# Tuning a minibinder against a DUF4304 protein

The target is a DUF4304 domain-containing protein from Eubacteriales.

Target sequence: MEENYNTLIKQAVRAVLKPKGMFQKGSTRIWIDDNGWFFTVVEFQGSWCDRGSYLNIGMQHLWNEWEYLFTVCGTREAREGTWVGYKGNVEIFSQEITSLAETALERILEYRTLADPETAKTIPLISSVIAPFWPAWNQFMTAALAGDIPLCLELEPKVRRALERVPIDGAEEMLTQILSLLDEPQKIHAYIVDKIIAQRAYWRSKPGLKRLSVHPEYG

Starting minibinder: NEKLREKFKTPEDVIAEMKKILGDPRKSIHLVKDVQDIVDEETLEKLKRMVYEWLRKNGYLGR

Structure prediction before any mutation:
Amino acid sequence: MEENYNTLIKQAVRAVLKPKGMFQKGSTRIWIDDNGWFFTVVEFQGSWCDRGSYLNIGMQHLWNEWEYLFTVCGTREAREGTWVGYKGNVEIFSQEITSLAETALERILEYRTLADPETAKTIPLISSVIAPFWPAWNQFMTAALAGDIPLCLELEPKVRRALERVPIDGAEEMLTQILSLLDEPQKIHAYIVDKIIAQRAYWRSKPGLKRLSVHPEYG
Amino acid sequence: NEKLREKFKTPEDVIAEMKKILGDPRKSIHLVKDVQDIVDEETLEKLKRMVYEWLRKNGYLGR
Repeated sequence: MEENYNTLIKQAVRAVLKPKGMFQKGSTRIWIDDNGWFFTVVEFQGSWCDRGSYLNIGMQHLWNEWEYLFTVCGTREAREGTWVGYKGNVEIFSQEITSLAETALERILEYRTLADPETAKTIPLISSVIAPFWPAWNQFMTAALAGDIPLCLELEPKVRRALERVPIDGAEEMLTQILSLLDEPQKIHAYIVDKIIAQRAYWRSKPGLKRLSVHPEYG
Repeated sequence: NEKLREKFKTPEDVIAEMKKILGDPRKSIHLVKDVQDIVDEETLEKLKRMVYEWLRKNGYLGR
């Protein structure tokens, strides 16, 4: 009987991650940890030329109206470790994938410590692949969500330089709106929460993501 | 990495592959991640821009 290495990946990953409160996007290689205002997105990436998996992990900040789940921005490089290849031994491969999933769990738990915007606002972000997860933009928005006006002002020039280099549709409008409300941080908070509520509703409407729970603060 | 270096010997090789797969967000983002350590910075930035502009043009980065 031919062994299906994809089934081995799915089984090992599910055994590690599902008991810890994460959920899988449908039956794909993507797993989500819901932190309210951001997802931790975990991807067990395959290859066109080999059987196995890479591990990619990142943050998806929900004030961004993006229609793809990225693993390109976070507190560290998205690619975790190296390729885990299936070489024909079921037991060894299952053990190696389990270890990869345990690495993912460690990172998921680290990201859960950032669920409070007050904690997250000073943590530097990096982007490892494409500009849509701009570190300065997401750090600014975290500070704004937390109501930290001095930090927003400190970050603003960095955000403007980033947007000049690679514009993001809608980001300048959001920046303008937030900067018009600097004397009213509660209104800034509500503005951003409304964006997050809308984005969570968007994701909940998608195939494979209907299990996204309603969050008490962010919808 | 050795199979990637064998397939993509010049910057033009990887750019041609990106043009071939650009209609698939999963494949195009994976290509950038896979080659980020084997292509020069100029090539990597071009690939990132290609993916970004395609995603933007096709509605993945805004409603």

Every structure and every shift in binding described here is a computed prediction, untested by experiment.

## The tail and helix 4

Is K3→L with R63→E an upgrade over the starting design, our template? Binder K3, in helix 1, grazes target C49 and D50, while R63, at the tail's tip, rests against target E65, E67 and Y202 and hydrogen-bonds to Q199. No, it is a large predicted downgrade. No reliable bound arrangement emerges. A glutamate beside two target glutamates may be repelled, though neither swap is tested alone.

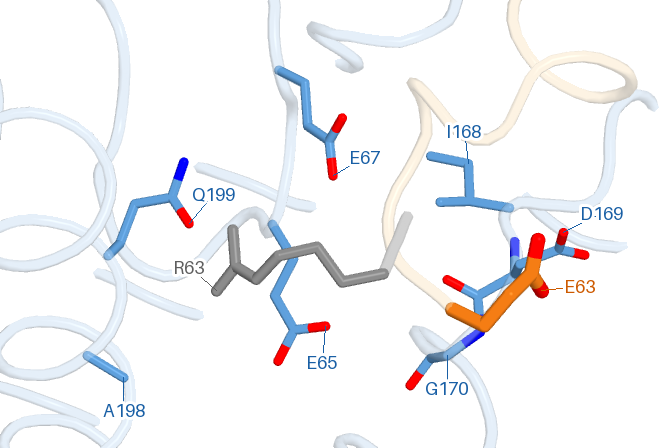
R63→E laid onto the template's pose near target E65, E67 and Q199, with the old side chain gray, the new orange and the target blue. Here and below, any dashes link polar atoms that lie close in one sampled model; only those that persist from model to model count as bonds in the text.

Does L55→F, replacing a helix 4 leucine that leans on target F70, make the binder hold less or more avidly? Less avidly, the prediction says. The variant has no dependable placement, and a rigid ring may fit this spot poorly.

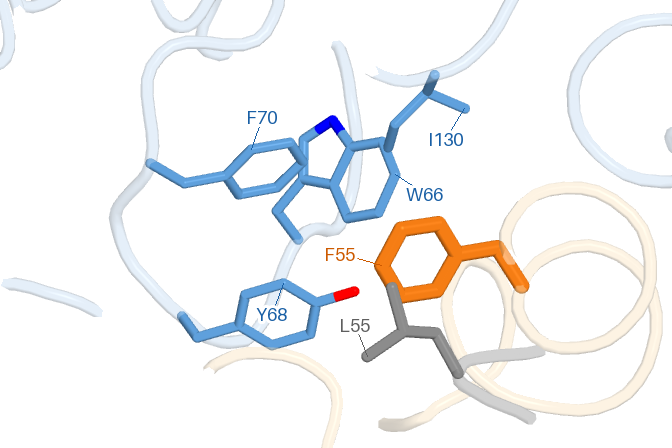
L55→F beside target W66, Y68, F70 and I130.

Is R56→Y with G62→T harmful or helpful? Binder R56, in helix 4, forms a salt bridge with target D169, and the tail's G62 shares a backbone hydrogen bond with target E65. Very harmful, as modelled. The docking becomes uncertain. Tyrosine cannot replace the charge, and threonine may resist a backbone shape that glycine allows.

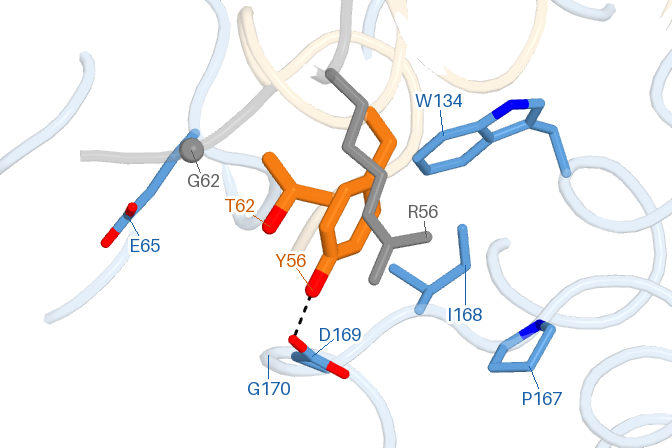
R56→Y and G62→T near target E65, W134 and D169.

## Along the helices

Could D34→L with R56→V boost binding? Binder D34, in helix 3, hydrogen-bonds to target Q45 and pairs with R79, while binder R56 pairs with target D169. No, predicted binding falls sharply. No convincing complex forms, plausibly because two salt bridges give way to greasy side chains.

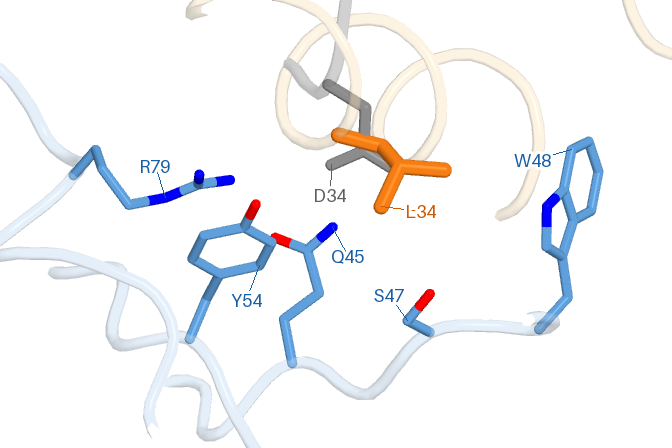
D34→L near target Q45, Y54 and R79.

Is D34→N with R56→K an upgrade at those same contacts with target Q45, R79 and D169? No, it computes as a large downgrade, again without a trustworthy pose. Asparagine keeps roughly aspartate's shape but loses its charge, and lysine keeps arginine's charge but has less reach. Either difference could matter.

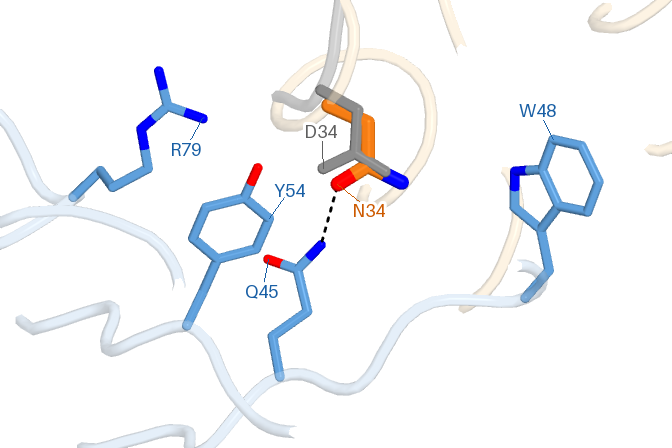
D34→N near target Q45, W48, Y54 and R79.

Does L55→I, at the binder's contact with target F70, bind less or more avidly than the template? Far less avidly, by prediction. Its position on the target is unresolved. Isoleucine is leucine's size, so branching next to the backbone is a likely problem, for the helix or for the fit.

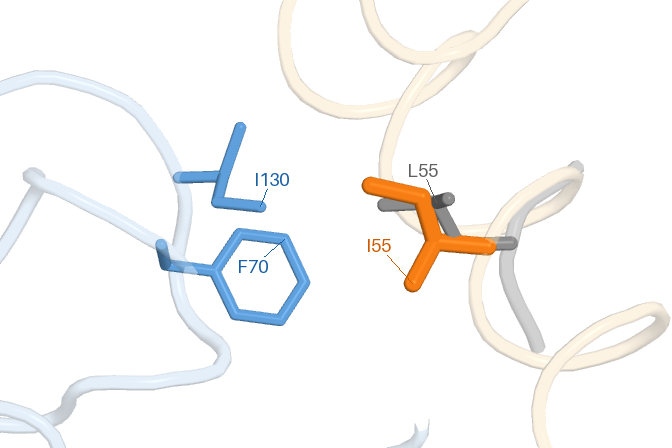
L55→I laid onto the template's pose beside target F70 and I130.

Is L4→W harmful or helpful, given that this helix 1 leucine only brushes target W48? Neither: it is predicted to be roughly neutral, and the template stays. The tryptophan does settle against W48, but that added contact apparently contributes little.

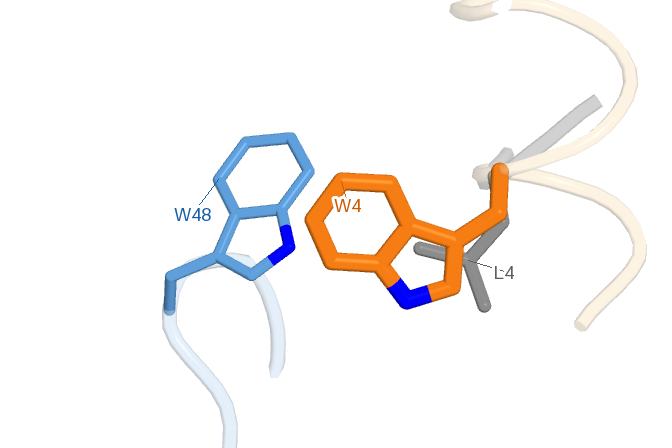
L4→W next to target W48.

## Around the target's aromatic loop

Could R26→Y with Y60→I boost avidity? Binder R26, in helix 3, skims target Y68. The tail's Y60 lies against target E67 and Y68 and bonds to E67 backbone to backbone. No, binding is expected to drop. The variant cannot be placed with confidence. Losing the tail's ring may be responsible, though the swap at 26 could contribute.

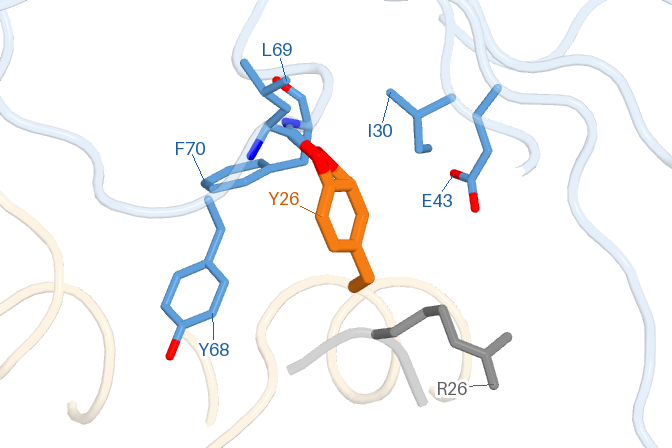
R26→Y near target E43, Y68 and F70.

Is L61→I an upgrade where the tail's leucine nestles against target W66 and F70? No, it is a predicted downgrade. With no reliable complex to inspect, one guess is that the relocated branch meets these rings less well.

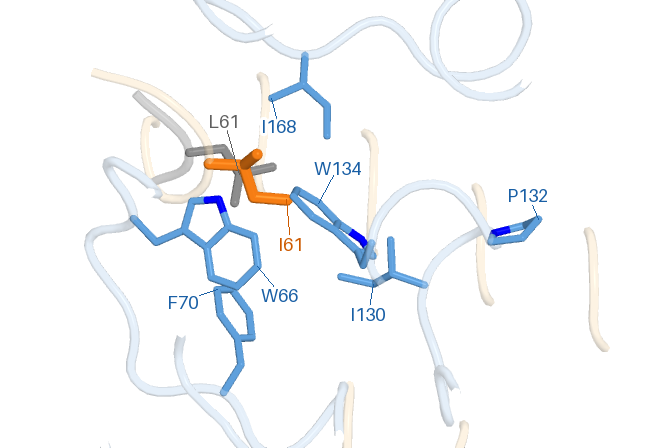
L61→I among target W66, F70, I130 and W134.

Does R26→Q with L61→F bind less or more avidly? These swaps alter the binder's light touch on target Y68 and its contact with W66 and F70. More avidly, in the prediction, and both enter the template. Binder Q26 only grazes target E43 and Y68, whereas F61 keeps the leucine's partners and adds target I130 and W134. Fuller coverage of this hydrophobic patch is a plausible reason, though the two effects are not separated.

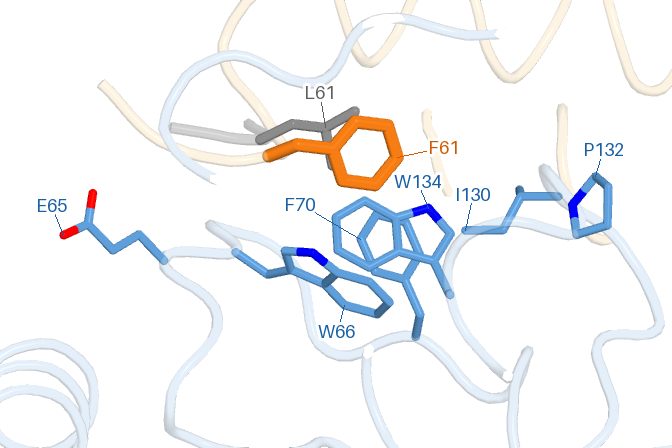
L61→F among target W66, F70, I130 and W134.

Is Q26→E with K33→E harmful or helpful? Binder Q26 sits lightly by target E43 and Y68. K33, also in helix 3, lies against target N56 and V129 and hydrogen-bonds to T71. Harmful, as computed. The bound arrangement is unclear, perhaps because both new negative charges would sit near target E43.

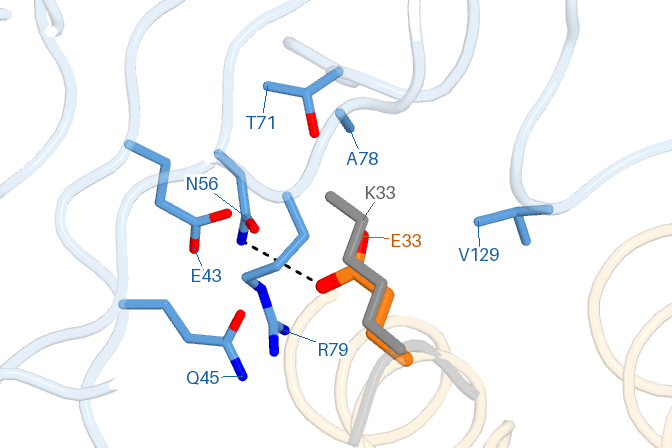
K33→E near target E43, N56, T71 and V129.

Could L55→M with K57→E boost binding? In helix 4, L55 meets target F70, while K57 has no lasting target contact. Yes, predicted binding rises, and the template takes both. M55 now rests on target Y68, as does binder I29. Binder K33 gains a salt bridge to target E43 and binder K48 reaches target I130, while some contacts with target T71, V72 and V129 disappear. Flexible, unbranched methionine may allow a fit that phenylalanine and isoleucine do not, although K57→E may share the credit.

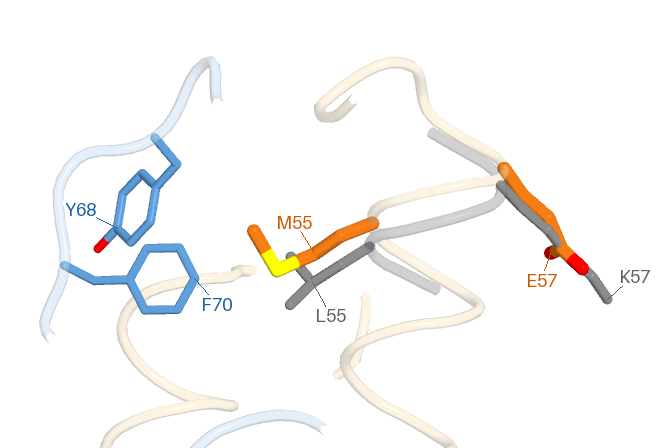
L55→M and K57→E, with target Y68 and F70.

## Helix 3 and the binder's loops

Is K33→L an upgrade over the template? The lysine now pairs with target E43, hydrogen-bonds to T71 and touches N56 and V129. Yes, it is a predicted upgrade, and it is kept. L33 retains N56 and V129 but gives up the polar bonds, and binder K3 loses its hold on target C49. The contacts alone do not explain the gain. Leucine may offer similar packing without the cost of pulling a charge out of water.

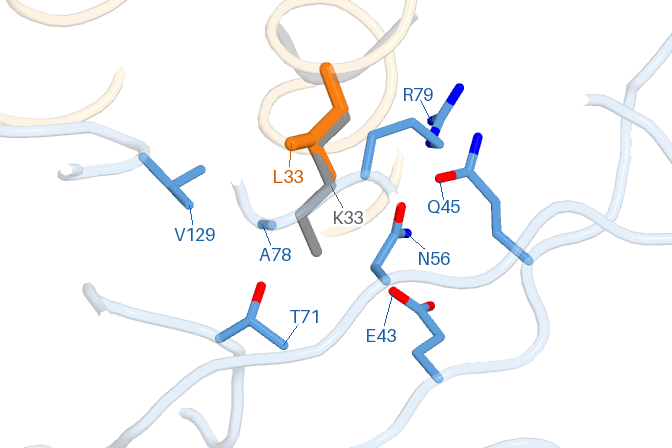
K33→L near target E43, N56, T71 and V129.

Does Q26→N with L33→F bind less or more avidly? The backbone of binder Q26 now hydrogen-bonds to target Y68, and L33 sits against target N56 and V129. Far less avidly, the modelling suggests. The whole binder shifts: N26 merely brushes target K25 and T28, and F33 skims target Q45 and R79. Contacts appear at target C49 and I30, but binder I29 leaves target F70, and binder H30 and D34 lose contacts with target Q45. The ring may be too bulky, though the swap at 26 could also be involved.

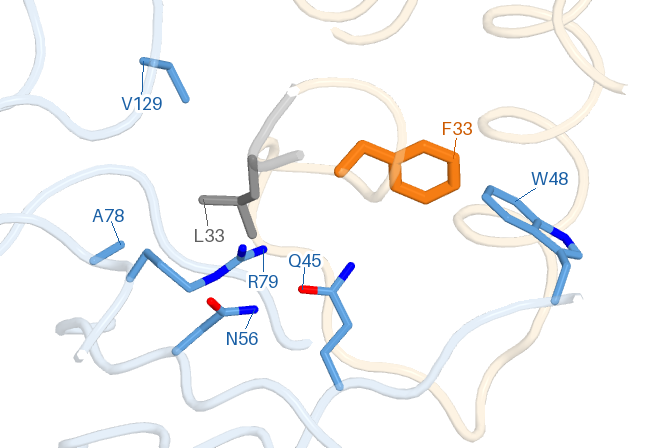
L33→F near target Q45, N56, R79 and V129.

Is K3→R with Y60→D harmful or helpful? Binder K3 hardly reaches target C49 and D50, while Y60 lies on target Y68 and shares a backbone bond with E67. It is predicted to be very harmful. R3 gains a salt bridge to target D50, but D60 puts a negative charge beside target E67. Binder I29 and M55 come off Y68, and R56 loses its bridge to target D169. Repulsion and the missing ring probably outweigh the new ion pair.

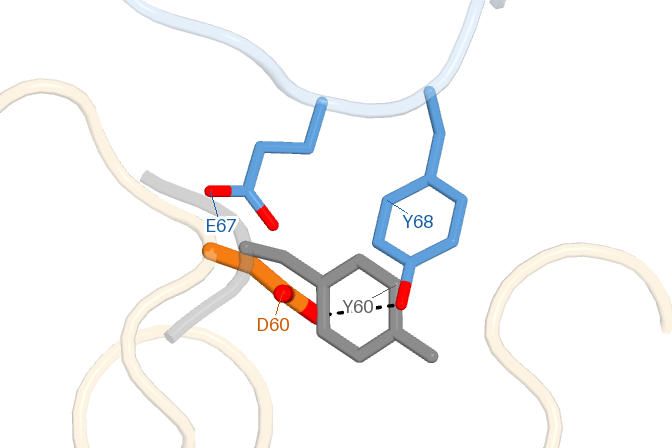
Y60→D beside target E67 and Y68.

Could L33→R boost avidity at the leucine's contact with target N56 and V129? No, binding is expected to weaken. The arginine hydrogen-bonds to the side chain and backbone of target T71 and touches V129, which binder I29 and V32 also reach. As with lysine, those bonds may not repay the cost of partly burying a charge.

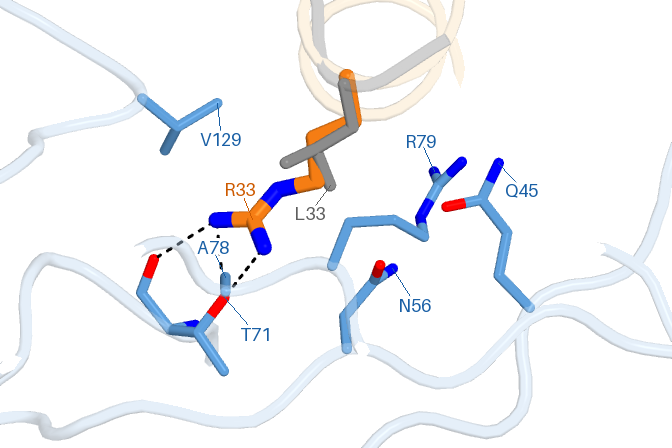
L33→R near target N56, T71, R79 and V129.

Is D37→G, at a binder loop position with no persistent target contact, an upgrade? Yes, the prediction favors it, and it joins the template. Glycine makes no steady contact either, but binder M55 gains target W66, and F61 gains target N64 and E65. The effect appears indirect: a more flexible or less charged loop may let the helices settle differently.

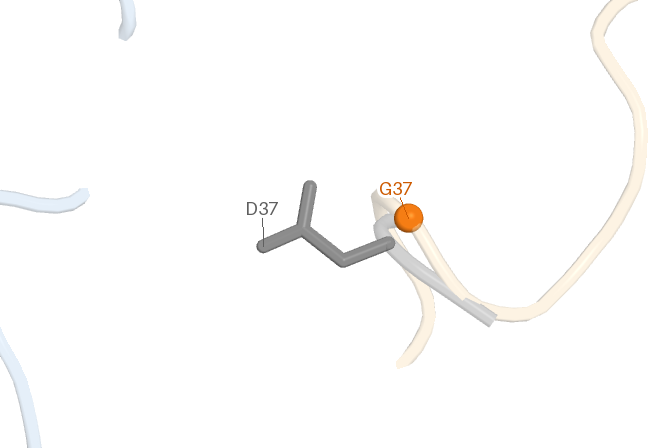
D37→G, with no target residue close enough to be drawn.

## The whole interface

The best design carries R26→Q, K33→L, D37→G, L55→M, K57→E and L61→F. It has a confidently modelled interface and is predicted to bind far better than the start.

Its sequence: NEKLREKFKTPEDVIAEMKKILGDPQKSIHLVLDVQGIVDEETLEKLKRMVYEWMRENGYFGR

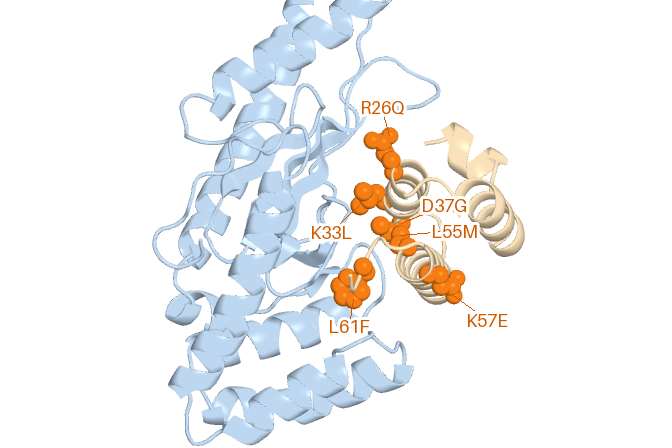
The final complex, with the target pale blue, the binder pale orange and the changed side chains as orange spheres.

The predictions favor a binder that covers the target's W66, Y68, F70, V129, I130 and W134 with hydrophobic side chains, here including I29, V51, Y52, M55, Y60 and F61. Shape seems to matter: methionine at 55 and phenylalanine at 61 are favored, though each arrives with a second swap, while isoleucine at either position and phenylalanine at 55 fare poorly. At 33, leucine beats both lysine and arginine in direct comparisons, and glycine helps at 37, away from the target.

Around that core, the favored designs keep binder H30 against target E43 and Q45, D34 against target Q45 and R79, and R56 against target D169. Their tail lays its backbone along target E65 and E67 and ends in G62 and R63. Every trial that alters 34, 56, 62 or 63 does far worse, although always with paired swaps. The predictions also argue, again from pairs, against new acidic residues near target E43, E65 or E67 and against a bulky ring at binder position 33.